Designing an antibody Fv against a DUF2283 domain-containing protein

The target, from an Anaerolineae bacterium: MTPYTHDYHRDADILEVFFADEEATAAVHLTPDIVLHFRAEDGRAISLIFNNFSHLARPDEYGPRAFRLEAEQWPEPLRAVVWRILTSAPANEWLVISSYYPPRVRRAIPLAAVRPVHVPAAL

The starting Fv: VH: EVQLLESGGGLVQPGGSLRLSCAASGFTISKYAMGWVRQAPGKGLEWVSSIGGRRGSTYYADSVKGRFTISRDNSKNTLYLQMNSLRAEDTAVYYCAKSLLTYVSGPFDYWGQGTLVTVSS VL: DIQMTQSPSSLSASVGDRVTITCRASQYIGSDLNWYQQKPGKAPKLLIYSASRLRSGVPSRFSGSGSGTDFTLTISSLQPEDFATYYCQQYSIYSYTFGQGTKVEIK

Modelled complex:
């Protein structure tokens, strides 16, 4: 692996995070702007792509922004593997997973946020 | 200034082979994913192949898999498409394109002028 | 394989008109949708990436919206130089699919 594990394309506001030197066999959109590339066969995370990264990473008045995980859009056979990836290294070094339980909704809404250590101060 | 210049198109018989070249200037070709996109006369755009930046993982459309090989020569800053077992349906203008992204293909922000490949007996 | 369907296939409009082109993906693609402009005899030009991000140097009359499966390119006030064919495109590791194109003709 080279010394670079990520590339931020400032003009396009796209961040690519690279975890492994293998071809991905599957991809899912965690949110409309966050794509996970992985090997479905063994559950190995390959990369994360963050479109519109500065918006995803910009804190609000309550701290880091969190975005709804659109798990209903993931192919059902892949959901268990994707959840395992999101809760394990290396993906959990970039994303924190949490839950929001709104007063008018009777179930938790899963959320993801970019870990603050990866948010450059200049963004 | 980013520029891409394709060459190597021409007339070839079915079953023949041809190698396209794309000379890049204004950026380092190994830092970005690169791709080939083709357009048959009077038709729309069709993605053909991509190569990832840095380590160079390769990807192919089903229509060309096993017949075409994408490669690059970093010392010459040049992308290649080796086309074997050519068929009439491969007739198209072939564009070289640079991706915005490094490791996987994505939006193609710069394109060459295209080179025409005609497969005819 | 992901099919991209553009609507309409062609349209005619006057300078100053608001033009809307739609693109529908056969399955969920999040925001992984690009729009290209192609003029006759020329290579395509990237207008919009990530569904709604305007490329630097593209006039602000162009805008994109949508996520998931339904996307829209809008030209707020059509100019004579906007005569072209417009393509949407999705991308993934295994499938890079363009729509069939929408030809915009100026009356």

The site lies largely on target strands that mix nonpolar residues (Ile14, Phe18) with polar ones (Glu16, His29, Asn51). It also includes helical Asp11 and Ala12 and an acidic loop from Asp21 to Glu23. Binder residues are marked heavy or light and numbered sequentially along each chain; unmarked residues are the target's. The structures and the effect of every swap are inferred by computation, not measured. Each trial starts from the best design so far, the parent sequence.

1. Heavy Y103S replaces a CDR-H3 tyrosine that rests against Glu16 and Phe18 and bonds to Glu16 through its backbone. This binder is predicted to engage the target more tightly than the parent sequence does, and the swap is kept. Serine retains the backbone bond and the Phe18 contact while adding a side-chain hydrogen bond to Glu16. A short hydroxyl side chain probably suits this carboxylate better than a bulky ring.

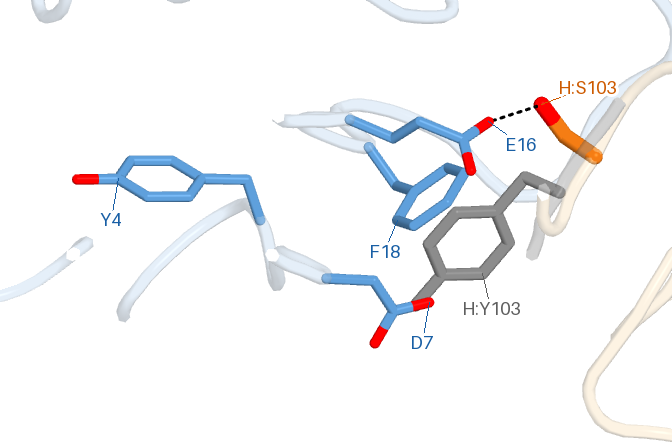
Heavy Y103S near target Glu16 and Phe18, with the old side chain gray, the new one orange and target residues blue. Here and below, any dashes link polar atoms that lie close in one sampled model; the text counts only contacts that most of the models share.

2. Light I93L alters a CDR-L3 residue touching Ala27. The binder is expected to bind as before, so isoleucine stays. Leucine also touches Ala27, suggesting that the branching of this side chain matters little.

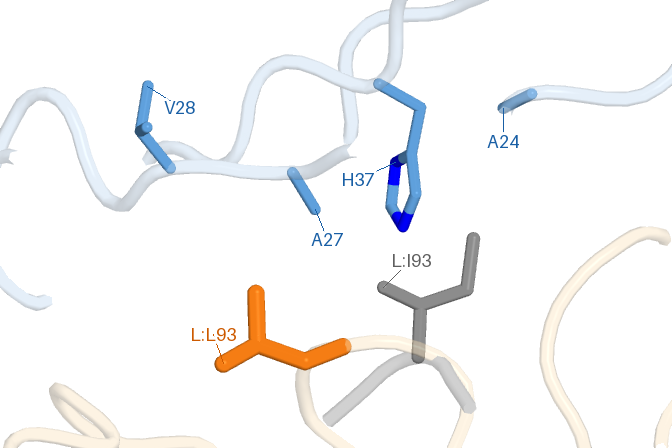
Light I93L with target Ala24, Ala27, Val28 and His37.

3. Heavy R54E reverses the charge of a CDR-H2 arginine that hydrogen-bonds to Thr5 and lies against Phe18. Predicted affinity stands below that of the parent sequence, and the swap is dropped. Glutamate finds no lasting contact, plausibly because it is shorter and faces an acidic surface.

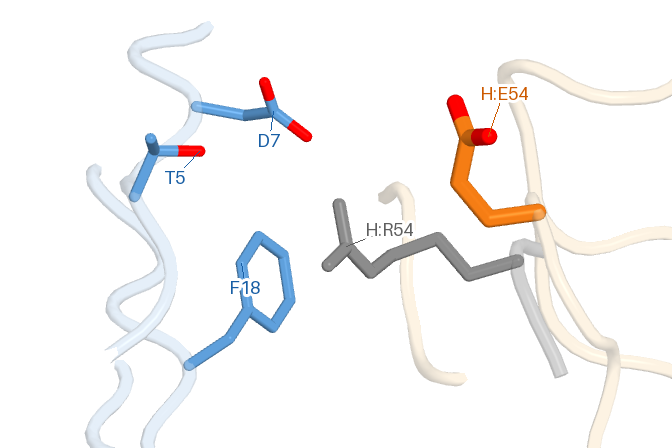
Heavy R54E with target Thr5, Asp7 and Phe18.

4. Light G30N/Y49M changes a CDR-L1 glycine grazing His29 and Pro32, and a framework tyrosine that contacts Ala12 and bonds to the Asp11 backbone. The modelled binder engages about as tightly as the parent sequence, which stays. Asparagine leans on His29, while methionine keeps only Ala12. The pose shifts, and gains may offset losses.

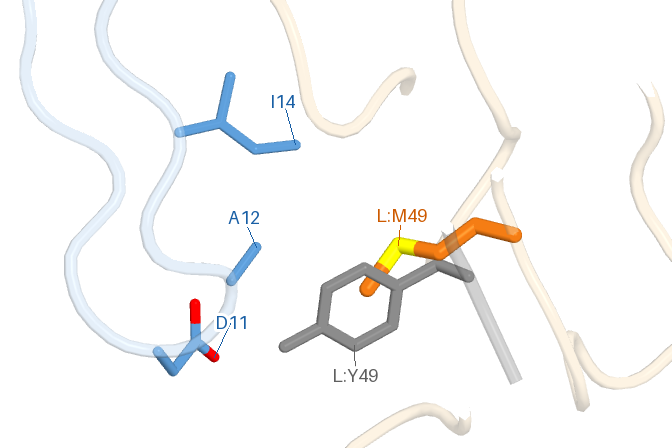
Light Y49M with target Asp11, Ala12 and Ile14.

5. Heavy Y59H replaces a CDR-H2 tyrosine that only brushes Glu23. Predicted binding is much as before, and tyrosine remains. Histidine does form a hydrogen bond to Glu23, but such a bond may do little more than replace one to water.

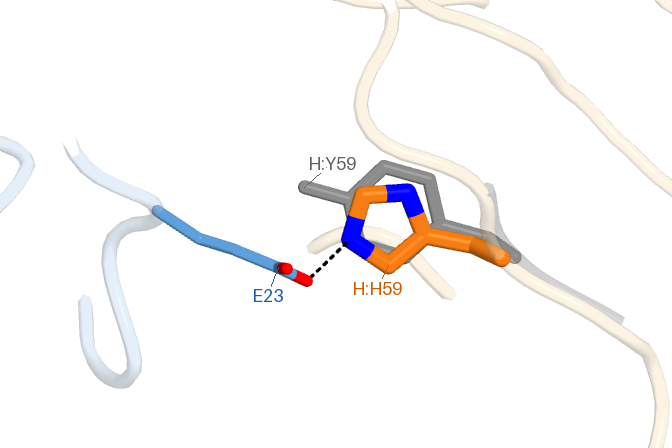
Heavy Y59H beside target Glu23.

6. Heavy T102K/light S50F removes two hydroxyls. The CDR-H3 threonine bonds to Asp7, His9 and Glu16 and touches Phe18; the CDR-L2 serine bonds to Asn51. Computed affinity falls below that of the parent sequence, so both swaps are discarded. Lysine forms a salt bridge with Asp7 and keeps the backbone bond to Glu16, while phenylalanine meets Ile14 and Asn51. Heavy Leu100 and light Asp32 also lose hydrogen bonds, which may reflect crowding by either newcomer.

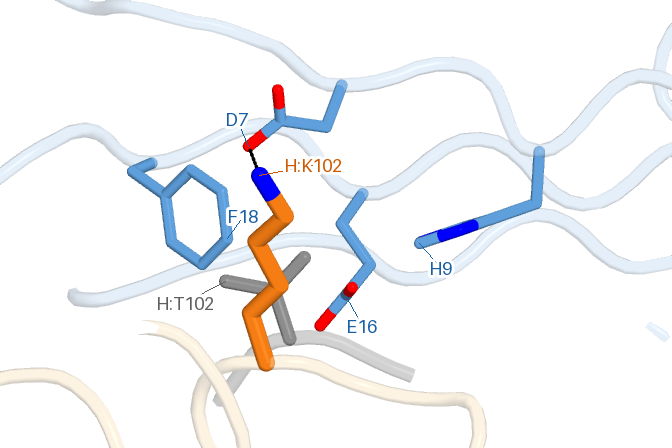
Heavy T102K with target Asp7, His9, Glu16 and Phe18.

7. Heavy R55A trims a CDR-H2 arginine that forms a salt bridge with Asp21 and touches Glu22. The binder is predicted to hold the target as tightly as the parent sequence does, and the swap is not adopted. Alanine still touches Asp21, and neighboring heavy Arg54 takes over the salt bridge, probably covering the loss.

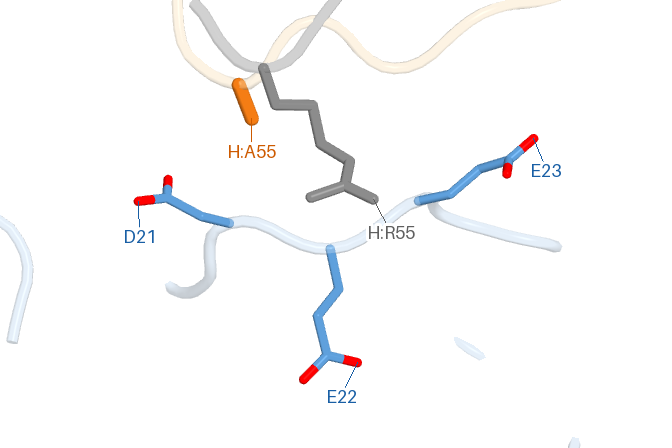
Heavy R55A with target Asp21, Glu22 and Glu23.

8. Heavy T102L/light I93R changes the threonine bonded to Asp7, His9 and Glu16, together with the isoleucine on Ala27. The binder is now expected to bind more readily, and both swaps carry forward. Leucine lies against Asp7 and Phe18 and preserves the backbone bond to Glu16, while arginine has no settled partner. The threonine's side-chain bonds thus seem dispensable. Nonpolar packing is a plausible source of the gain, although neither swap is tested alone.

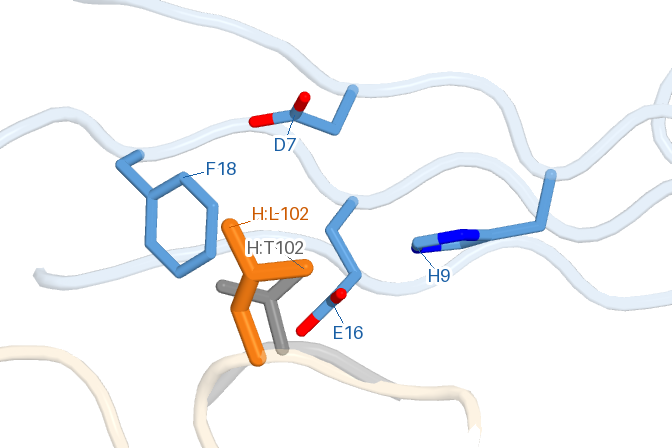
Heavy T102L with target Asp7, His9, Glu16 and Phe18.

9. Heavy R54M puts a neutral chain in place of the arginine, which now contacts just Phe18. Predicted affinity stands below that of the parent sequence, so arginine stays. Methionine also reaches Phe18, and the contacts do not explain the drop. Taken with heavy R54E, it suggests that positive charge helps near this acidic region.

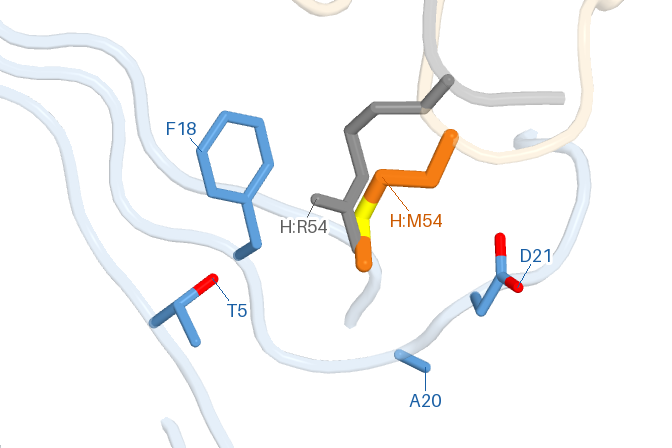
Heavy R54M with target Thr5, Phe18, Ala20 and Asp21.

10. Heavy S57R/L101G alters a CDR-H2 serine touching Glu23 and a CDR-H3 leucine seated against His9, Ile14 and Glu16. The modelled binder engages far less tightly than the parent sequence, and the pair is rejected. Arginine reaches Glu22 and Glu23, but glycine scarcely meets His9 and Glu16 and loses Ile14. Lost packing and a more flexible loop are likely causes, though the arginine may contribute.

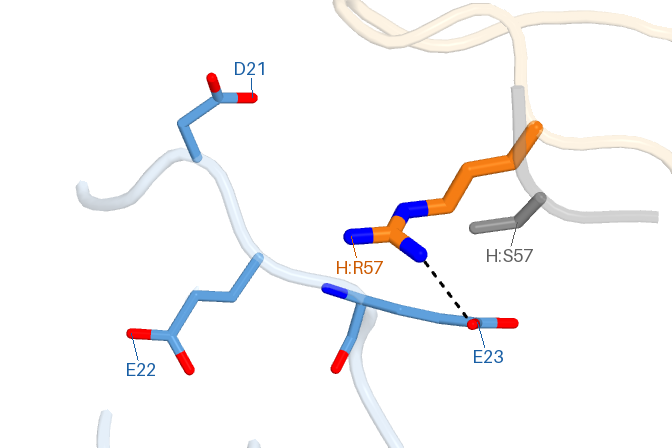
Heavy S57R with target Asp21, Glu22 and Glu23.

11. Light S56F/Y91F changes a CDR-L2 serine whose backbone bonds to Asp11 and a CDR-L3 tyrosine that hydrogen-bonds to Asn51. The binder is predicted to bind far less readily, and neither swap is kept. Light Phe56 makes no stable contact, while light Phe91, lacking the hydroxyl, merely skims His37. Either lost bond could underlie the decline.

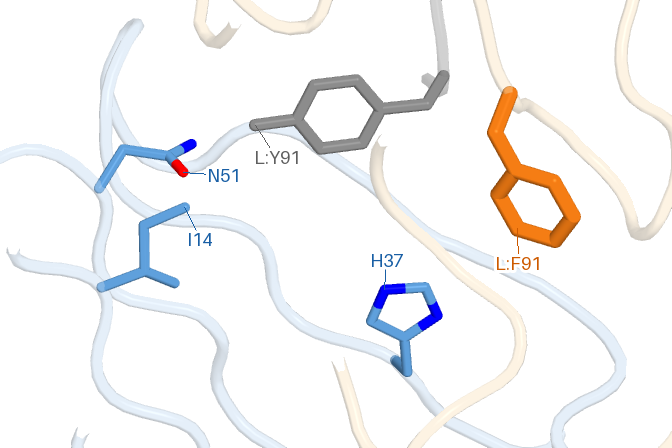
Light Y91F with target Ile14, His37 and Asn51.

12. Light Y91E changes only the tyrosine bonded to Asn51. Computed affinity stands far below that of the parent sequence, which is retained. Glutamate makes no persistent contact with the target. Both replacements here lose the Asn51 bond, suggesting that this position needs a hydroxyl held out on a ring.

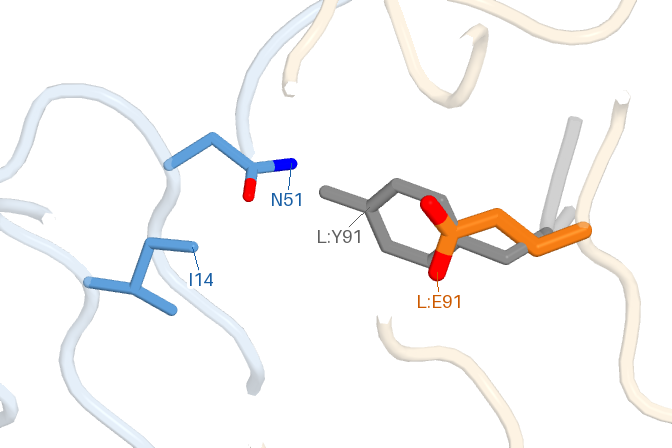
Light Y91E with target Ile14 and Asn51.

13. Light S56R returns to the serine whose backbone bonds to Asp11. This binder is expected to engage as tightly as the parent sequence, so serine stays. Arginine forms a salt bridge with Asp11, but light Tyr49 loses its hydrogen bond to that residue, perhaps an even trade.

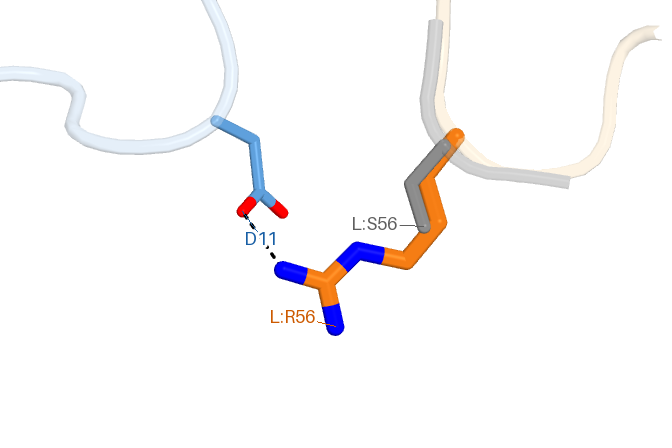
Light S56R beside target Asp11.

14. Light S56N places an amide at the same Asp11 contact. Predicted binding is again as before, and the parent sequence is unchanged. Asparagine bonds to Asp11, and light Tyr49 again gives up its bond. The position appears to accept various polar residues that keep a link to Asp11.

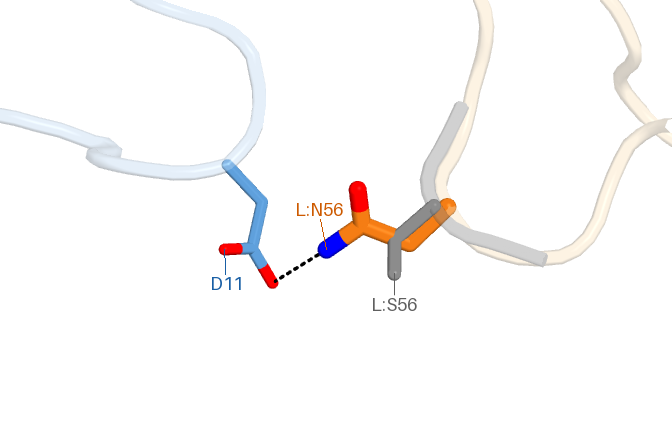
Light S56N beside target Asp11.

15. Light D32F replaces a CDR-L1 aspartate that hydrogen-bonds to His29 and Asn51. Predicted affinity rises above that of the parent sequence, and the swap is kept. The ring nestles among His29, Asp33, Ile34, Val35, Ile49 and Asn51. It probably covers a nonpolar patch that aspartate leaves unused, and it also removes a negative charge near Asp33.

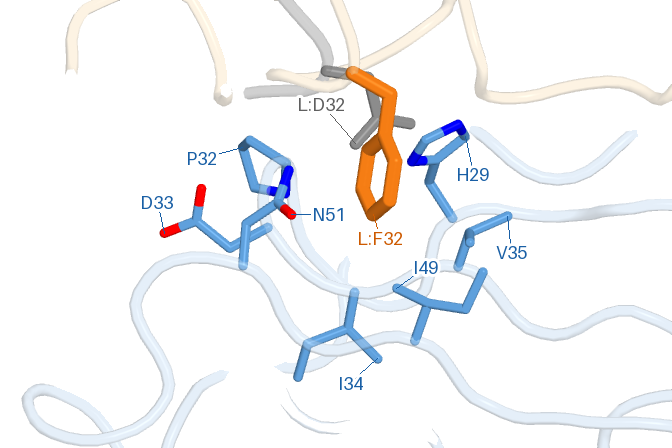
Light D32F with target His29, Asp33, Ile34, Val35, Ile49 and Asn51.

16. Light F32S shrinks the ring covering that patch to a small polar side chain. The modelled binder engages less tightly than the parent sequence, so phenylalanine stays. Serine offers only a hydrogen bond to His29. Since it too is uncharged, the ring's advantage likely comes from packing and not simply from removing the acid.

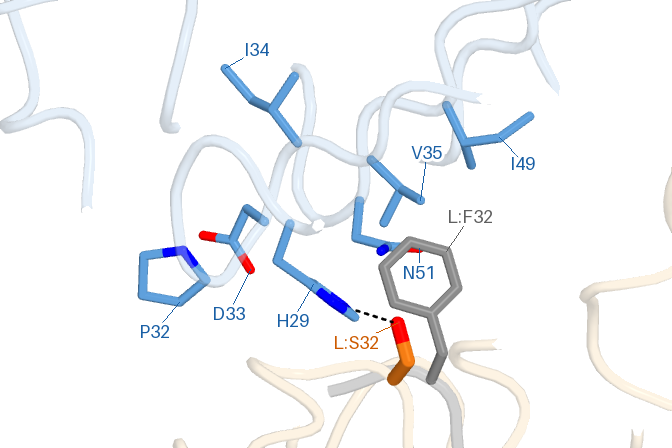
Light F32S with target His29, Asp33, Ile34, Val35, Ile49 and Asn51.

The best design comes from trial 15 and carries heavy T102L/Y103S with light D32F/I93R. It is predicted to bind far better than the starting Fv, and its interface is modelled with confidence.

Its sequence: VH: EVQLLESGGGLVQPGGSLRLSCAASGFTISKYAMGWVRQAPGKGLEWVSSIGGRRGSTYYADSVKGRFTISRDNSKNTLYLQMNSLRAEDTAVYYCAKSLLLSVSGPFDYWGQGTLVTVSS VL: DIQMTQSPSSLSASVGDRVTITCRASQYIGSFLNWYQQKPGKAPKLLIYSASRLRSGVPSRFSGSGSGTDFTLTISSLQPEDFATYYCQQYSRYSYTFGQGTKVEIK

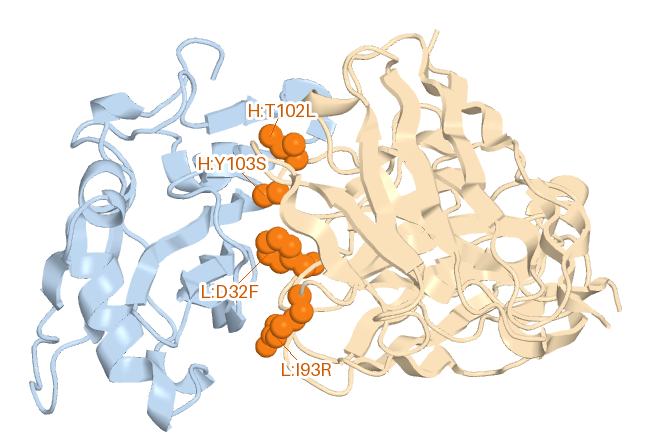
The final complex, with the target pale blue, the binder pale orange and side chains that differ from the start as orange spheres.

On the heavy chain, the predictions favor a CDR-H3 that lays nonpolar side chains on target Ile14 and Phe18 while hydrogen-bonding to Glu16. Small, polar heavy Ser103 is supported directly, whereas the case for heavy Leu101 and Leu102 rests on paired swaps. Heavy position 54 favors arginine near the acidic loop.

On the light chain, they favor an aromatic ring at position 32, over target Ile34, Val35 and Ile49, and a tyrosine at 91 reaching Asn51. Heavy 55 and 59 and light 30, 49 and 93 tolerate the swaps tried, and light 56 accepts polar alternatives. The predictions argue against acids at heavy 54 or light 91, against neutralizing heavy 54, and against shrinking light 32 or, less certainly, heavy 101. A new hydrogen bond or salt bridge at target Glu23 or Asp11 is not by itself enough to raise predicted affinity.